# Editing a nanobody against a Vagococcus acetyltransferase

The target is [ribosomal protein bS18]-alanine N-acetyltransferase from Vagococcus: MAFQQVLKHVYGGESPWSTAILWMELSKKKYGRYIKACLDHQLVGFGGIRIECDDAHITNIAVLPEYQSQGIGTSLLNELKEEAKNLSCHSMSLEVRVSNQQAISVYRSFGFEQVGIKEGYYLSAREDAIEMRLKF

The starting binder is a nanobody: QVQLVESGGGLVQAGGSLRLSCAASGSSFSELNIGWYRQAPGKQRDFLAVILTDGVTFYADSVKGRFTISRDNAKNTAYLQMNSLKVEDTAVYYCAAWGNGITSTSYWGQGTQVTVSS

Predicted starting complex, target first:
């Protein structure tokens, strides 16, 4: 499927616009921001950042399985990046399983760079995490 | 490798309530986002609700206010509380799990039948 990224909006108020297949809604959390992404009024993805000094740490980002590999993940990253900039952050960071090469590739293409490794970070199999950061 | 087993389905009268459970085994449950879906005969599988690793929830508009998703990480179980059930809620209900990341492996249960009679 080729979807058009004609319009996206951050929905912190009341003005939803239905000119595109993909739209976004922003929600405030106590120490960060959360966004959901919808296609044809169905949830397809979500992401969240927590502000830690001047870094926006991605606490959760995922695309529902049936919608992966359609550019939705990149769109979510872009919306989180713009919100991090609105909050005066100078970088955005995340952890990713070393075994998840597909996700790592997308993050690198988006502009993230590896900055470290957290040994045994994931409880299942005590898998390492790659720490990645995008500077603004 | 994660295995998911749904339970709690059955026959219920319109207006009634039902609680579904999704028990997980294998990988660490606390690292998974858990979703509930349903599929009625002849229809596509519909998203209903998701609970994220940090407890944040999202709902489809069709069930918002009637269904509540929750999780108990100590029991490796997620729940779907369904209230004010309608005949159109009749479907096979599935739980699904996937890790954080813009791509990840997904796991699906085999489903539990919910039938709502008028």
């Amino acid at each position: 499927m080729a979807f058009q990224q004609v319009l996206k909006h951050v929905y912190g108020g009341e003005s939803p616009w239905s000119t595109a297949i993909l739209w976004m809604e922003l929600s405030k959390k106590k120490y960060g921001r959360y966004i959901k992404a919808c296609l044809d009024h169905q949830l397809v993805g979500f992401g969240g950042i927590r502000i830690e000094c001047d870094d926006a740490h991605i606490t959760n980002i995922a695309v529902l399985p049936e919608y992966q590999s359609q550019g939705i993940g990149t769109s979510l990253l872009n919306e989180l990046k713009e919100e991090a900039k609105n909050l005066s952050c100078h970088s955005m960071s995340l952890e990713v399983r070393v075994s998840n090469q597909q996700a790592i590739s997308v993050y690198r293409s988006f502009g993230f760079e590896q900055v470290g490794i957290k040994e045994g970070y994931y409880l299942s199999a005590r898998e390492d995490a790659i720490e990645m950061r995008l500077k603004f | 490798q994660v295995q998911l087993v749904e339970s709690g389905g059955g026959l219920v009268q319109a207006g009634g309530s039902l609680r579904l459970s999704c028990a997980a085994s294998g990988s660490s449950f606390s690292e998974l986002n858990i979703g509930w879906y349903r599929q009625a005969p002849g229809k596509q599988r519909d998203f209903l609700a998701v609970i994220l690793t940090d407890g944040v929830t999202f709902y489809a508009d069709s069930v918002k206010g009637r269904f509540t998703i929750s999780r108990d990480n100590a029991k490796n179980t997620a729940y779907l509380q369904m209230n004010s059930l309608k005949v159109e809620d009749t479907a096979v209900y599935y739980c699904a799990a996937w890790g954080n990341g813009i791509t990840s492996t997904s796991y699906w249960g085999q489903g539990t039948q919910v039938t709502v009679s008028s």

The site spans the target's strands (Tyr34, Phe46, Asn60, Ile61), helices (Gly73, Ala103, Val106, Tyr107) and loops (Leu64, Pro65, Tyr122 to Ser124). Residues are numbered sequentially along each chain, without an antibody scheme. All structures and binding changes here are computed, and none is confirmed by measurement. Each variant is compared with the parent sequence, the best design up to that point.

## 1. V56I and S106N

Q: True or false: V56I with S106N barely changes predicted binding.

A: True, and the parent sequence stays. In CDR2, Ile56 keeps valine's contact with target Tyr34 and adds Lys29. In CDR3, Asn106 rests on target Pro65 as serine does. CDR3 loses backbone hydrogen bonds elsewhere, with little apparent cost.

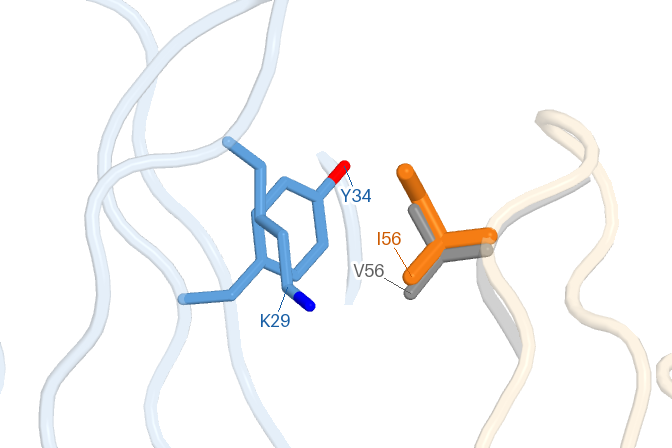
V56I beside target Lys29 and Tyr34, with the old side chain gray, the new one orange and target residues blue. In every panel, a dashed line is a polar contact in that particular model; the text goes by what most predictions agree on, which may be fewer bonds.

## 2. Y59L and I102V

Q: Is the Y59L, I102V variant predicted to bind more strongly or more weakly?

A: More strongly, so it becomes the parent sequence. CDR2 position 59 makes no lasting target contact with either residue. In CDR3, Val102 keeps isoleucine's largely nonpolar pocket of target Ile61, Gly73, Val106 and Tyr107, and also touches Ala103. This pair alone cannot show which edit matters.

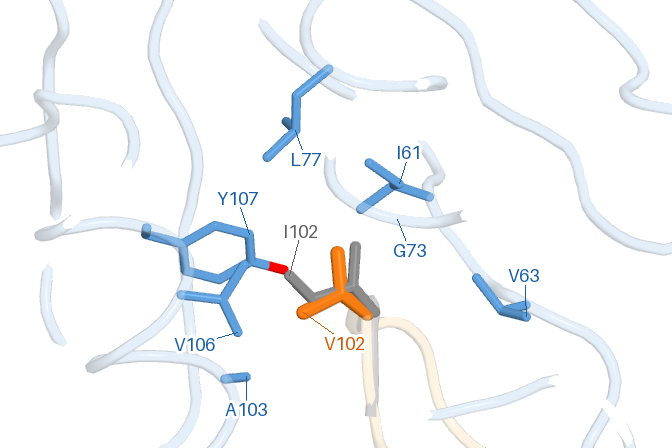
I102V among target Ile61, Gly73, Ala103, Val106 and Tyr107.

## 3. F58L and T103Y

Q: Are F58L and T103Y together a predicted help, a hindrance or neither?

A: A hindrance, and both are dropped. In CDR2, Leu58 retains target Phe46 but loses phenylalanine's contact with Lys36. In CDR3, Tyr103 reaches beyond threonine to target Gln68, Ser69 and Val106, while binder Val102 loses target Gly73. The lost packing may outweigh the new contacts.

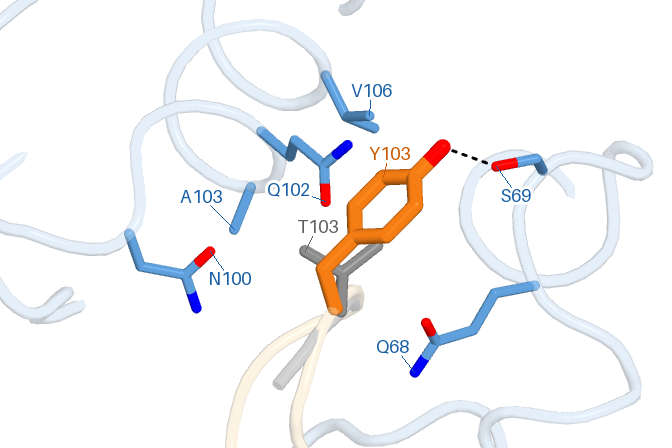
T103Y near target Gln68, Ser69, Gln102 and Val106.

## 4. S27R and G101K

Q: Is S27R with G101K a gain, a loss or neutral for predicted binding?

A: A loss, so neither is kept. CDR1's Ser27 only grazes target Ser124, whereas arginine puts positive charge near target Arg97, which may repel it. In CDR3, Lys101 trades glycine's backbone hydrogen bond with target Ile61 for a bond to the Glu95 backbone. CDR1 also loses contacts with target Leu123 and Ser124.

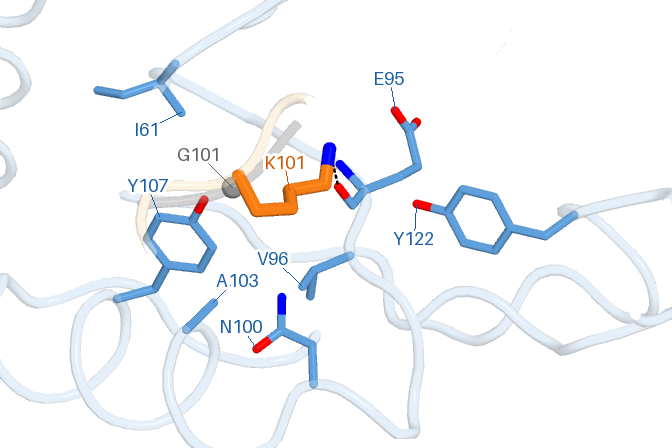
G101K near target Ile61, Glu95 and Tyr107.

## 5. T53Y and D54Y

Q: With T53Y and D54Y, would the modelled complex be more or less stable?

A: Less stable, and the parent sequence stands. In CDR2, Tyr53 hydrogen-bonds to the target's Thr59 backbone, where threonine bonds to Asn60. Tyr54 merely lies against target Tyr34 and Asn60, both of which aspartate hydrogen-bonds. Losing these polar links could explain the decline.

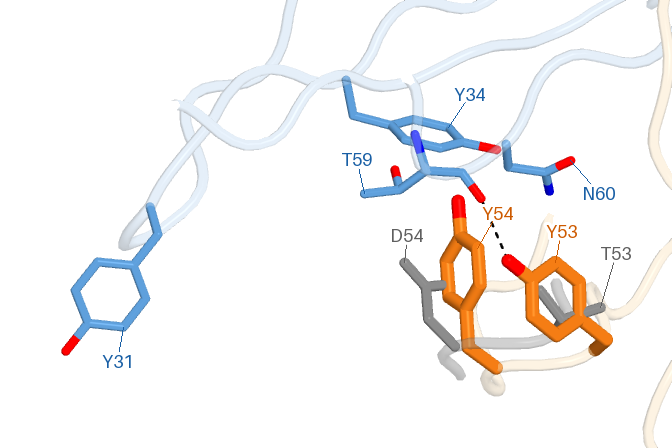
T53Y and D54Y near target Tyr31, Tyr34, Thr59 and Asn60.

## 6. N100F and V102A

Q: True or false: N100F with V102A leaves predicted binding much the same.

A: False; it deteriorates, and both are discarded. In CDR3, Phe100 replaces asparagine's hydrogen bond to target Asn60 with packing along Ile58 to Ile61. Ala102 only brushes the pocket that valine occupies, so it is probably too small, though either edit could be responsible.

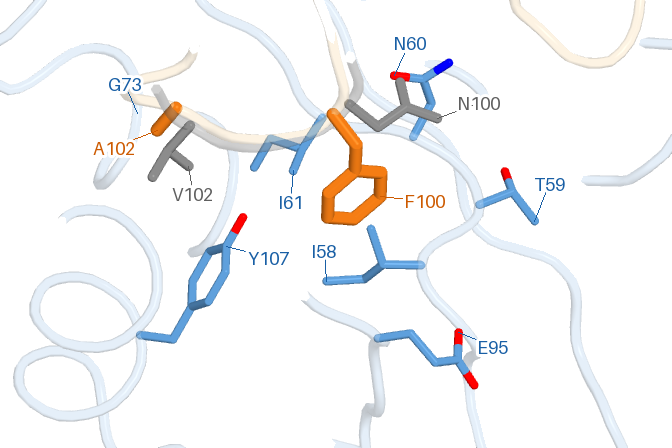
N100F and V102A near target Thr59, Asn60, Ile61 and Tyr107.

## 7. L52W and G101K

Q: Is the L52W, G101K variant a stronger or weaker binder in the prediction?

A: Far weaker, and it is set aside. In CDR2, Trp52 keeps target Phe46 but exchanges leucine's Tyr34 and Asn60 contacts for Ala62. Lys101 preserves the backbone bond to target Ile61 this time. Binder Asn33 loses target Phe46, and CDR1 again loses packing on target Leu123 and Ser124. The added bulk may shift the binder.

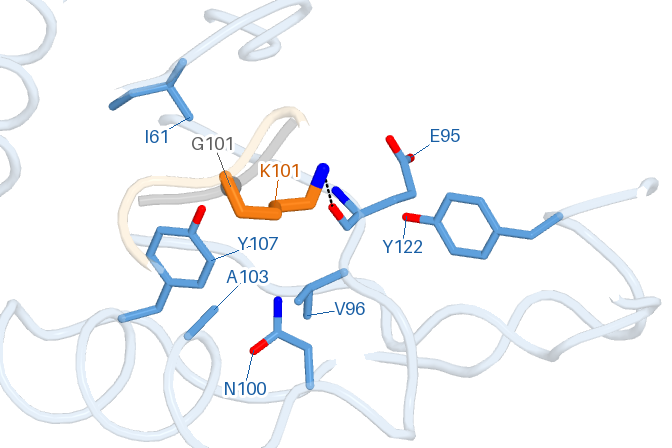
G101K with target Ile61, Glu95, Val96 and Tyr107.

## 8. V102I

Q: What is the predicted verdict on V102I: help, hindrance or neither?

A: A hindrance, so valine stays. Isoleucine touches the same target residues and keeps the backbone hydrogen bond to Tyr107, so the contacts do not explain the result. Because Leu59 remains, this reversal points to I102V as the useful edit in variant 2.

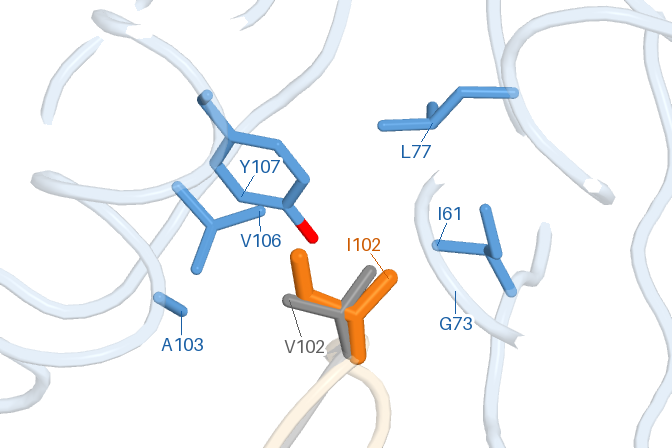
V102I among target Ile61, Gly73, Leu77, Val106 and Tyr107.

## 9. G101R and V102M

Q: Does G101R with V102M count as a predicted gain, loss or neutral change?

A: Neutral, and the parent sequence is retained. Arg101 hydrogen-bonds to the backbone of target Ile58, Thr59 and Glu95. Flexible, nonpolar Met102 keeps most of valine's pocket contacts and takes over glycine's backbone bond with target Ile61. These bonds may offset CDR1's lost contacts with target Leu123 and Ser124.

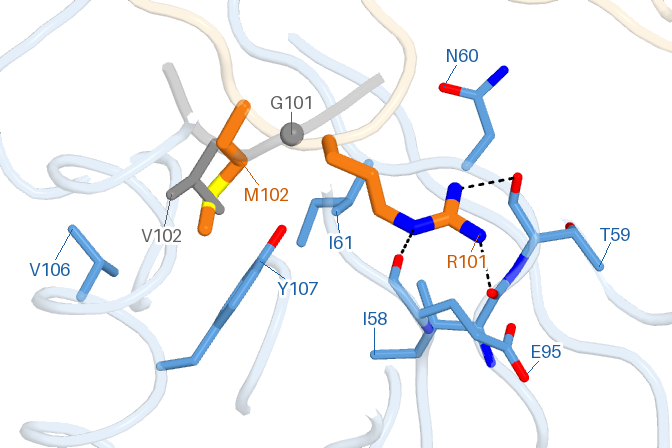
G101R and V102M near target Ile58, Thr59, Ile61, Glu95 and Tyr107.

## 10. T53L and V102Y

Q: Would T53L and V102Y make the computed complex more or less stable?

A: Less stable, so neither is adopted. Leu53 cannot form threonine's hydrogen bond to target Asn60 and hardly touches it. Tyr102 bonds to the target's Gly73 backbone but gives up Ala103 and Tyr107. The ring may fit the pocket poorly, although the two effects cannot be separated.

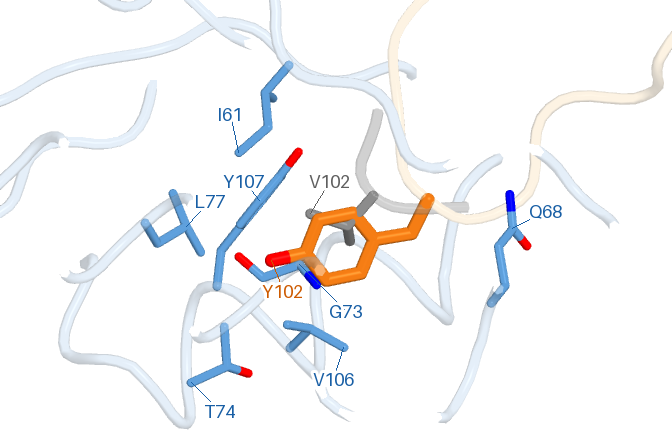
V102Y among target Ile61, Gln68, Gly73 and Val106.

## 11. G99S and N100K

Q: True or false: G99S with N100K has little effect on predicted binding.

A: True, and the parent sequence stays. CDR3 position 99 scarcely meets the target as glycine or serine. Lys100 loses asparagine's hydrogen bond to target Asn60, but lies against it and bonds to the Thr59 backbone, plausibly an even trade.

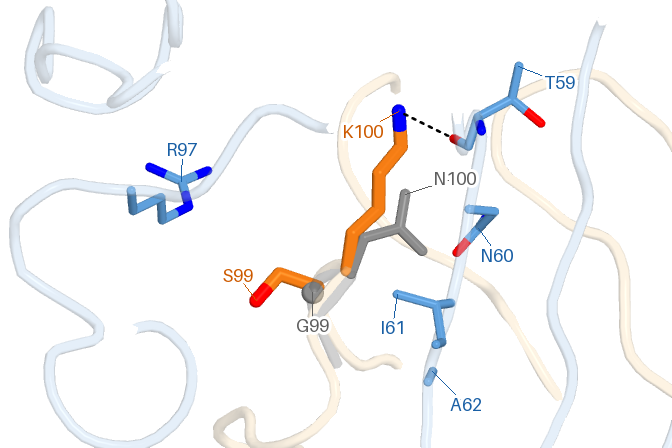
G99S and N100K near target Thr59, Asn60, Ala62 and Arg97.

## 12. S28L

Q: Is the S28L variant expected to bind more strongly or more weakly?

A: More weakly, so serine remains. Both residues touch target Ser124 from CDR1, but with leucine, binder Glu31 stops packing against target Leu123, and binder Phe47 loses target Leu64. A larger, greasy side chain seems ill suited to a polar partner like serine.

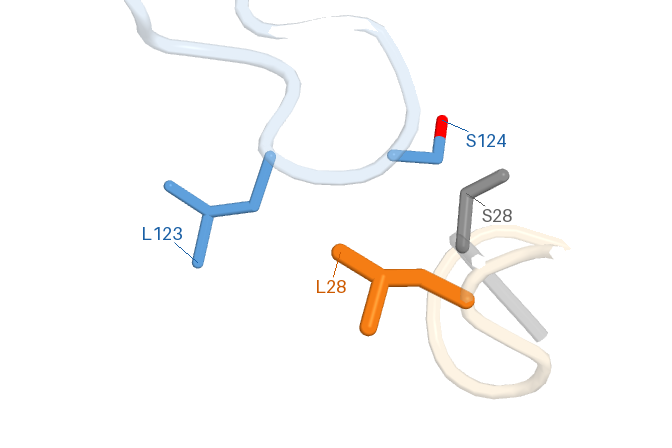
S28L beside target Leu123 and Ser124.

## 13. G101I

Q: Is G101I predicted to help, hinder or do neither?

A: It hinders, and glycine is kept. Ile101 retains the backbone bond with target Ile61 and adds packing against Val96, Ala103 and Tyr107. Yet CDR1 loses packing on target Tyr122 to Ser124. Similar losses accompany lysine and arginine here, suggesting that a large side chain displaces CDR1.

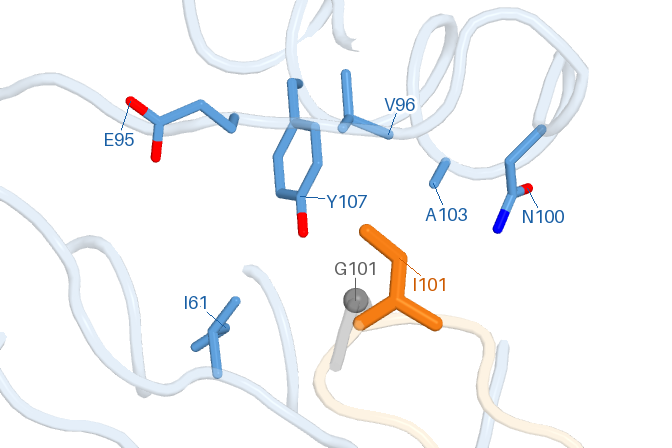
G101I among target Ile61, Val96, Ala103 and Tyr107.

## 14. V102S

Q: For predicted binding, is V102S a gain, a loss or neutral?

A: A large loss, so valine remains. Ser102 makes only glancing contact with the pocket and loses the backbone hydrogen bond to target Tyr107. Small and polar, it probably leaves this nonpolar space underfilled.

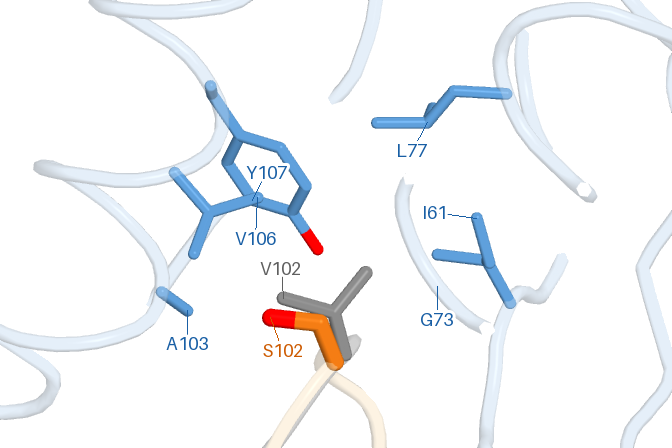
V102S among target Ile61, Gly73, Ala103, Val106 and Tyr107.

## 15. T53Y and V56I

Q: Would T53Y with V56I raise or lower the complex's predicted stability?

A: Neither, really, and the parent sequence stands. Tyr53 replaces threonine's hydrogen bond to target Asn60 with one to the Thr59 backbone, while resting against Asn60. Ile56 meets target Tyr34 as valine does. Since Tyr53 is tolerated here, D54Y is the likelier cause of the decline in variant 5.

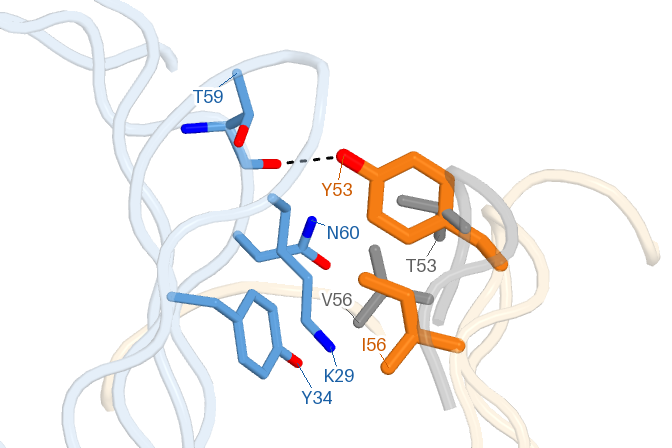
T53Y and V56I near target Lys29, Tyr34, Thr59 and Asn60.

## 16. L52T

Q: True or false: L52T changes predicted binding very little.

A: False; it improves, and this variant becomes the parent sequence. Thr52 keeps target Phe46 but gives up leucine's contacts with Tyr34 and Asn60. Binder Phe47 and Phe58 gain contacts with target Gln42 and Leu43, respectively. Binder Trp98 leaves target Phe46 and hydrogen-bonds to the Val63 backbone. The smaller residue may let its neighbors settle better, consistent with the poor showing of the Trp52 variant.

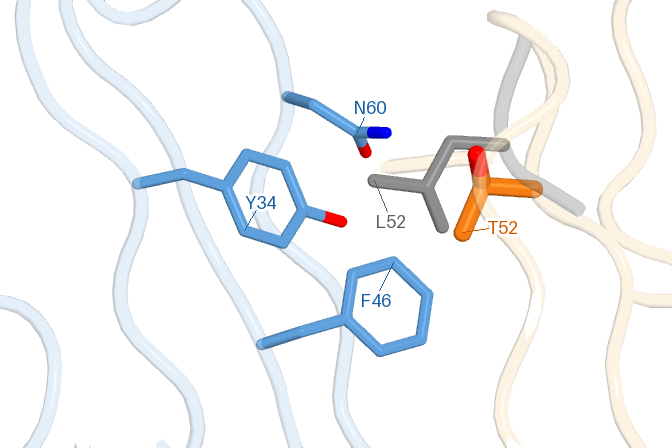
L52T beside target Tyr34, Phe46 and Asn60.

## The final design

The best design carries L52T, Y59L and I102V, and is predicted to bind far better than the start: QVQLVESGGGLVQAGGSLRLSCAASGSSFSELNIGWYRQAPGKQRDFLAVITTDGVTFLADSVKGRFTISRDNAKNTAYLQMNSLKVEDTAVYYCAAWGNGVTSTSYWGQGTQVTVSS

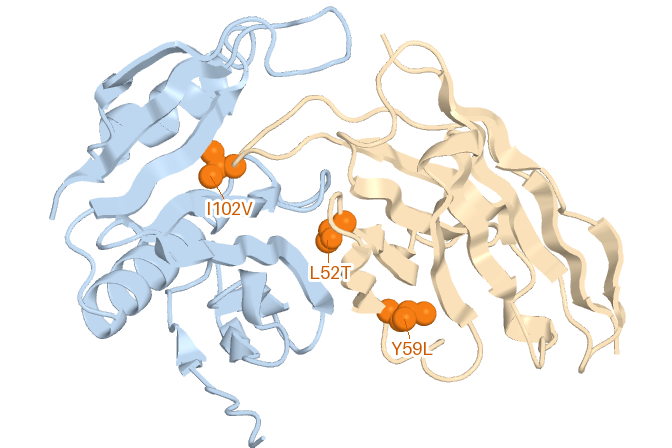
The final complex, with the target pale blue, the binder pale orange and side chains that differ from the start as orange spheres.

## What the target wants

The predictions favor a compact, nonpolar side chain at binder position 102, in the pocket lined by target Ile61, Gly73, Leu77, Ala103, Val106 and Tyr107. Valine does best, and methionine breaks even alongside Arg101. Isoleucine and especially serine fare worse, as do the paired variants carrying alanine or tyrosine. Next door, glycine is the safest choice at 101, bonding backbone to backbone with target Ile61.

Over the target's strands, the models favor small threonine at binder position 52 and hydrogen-bonding side chains at 53, 54 and 100, near target Thr59 and Asn60. Binder Phe47, Phe58 and Trp98 supply aromatic packing from target Tyr34 and Phe46 across to Pro65. In CDR1, small Ser28 and acidic Glu31 engage target Tyr122 to Ser124, with Glu31 forming a salt bridge to target Arg97.

The predictions argue against extra bulk at binder position 28 and, less certainly, at 52 and 101. Positive charge near target Arg97 also looks unfavorable, though it appears only in a paired edit.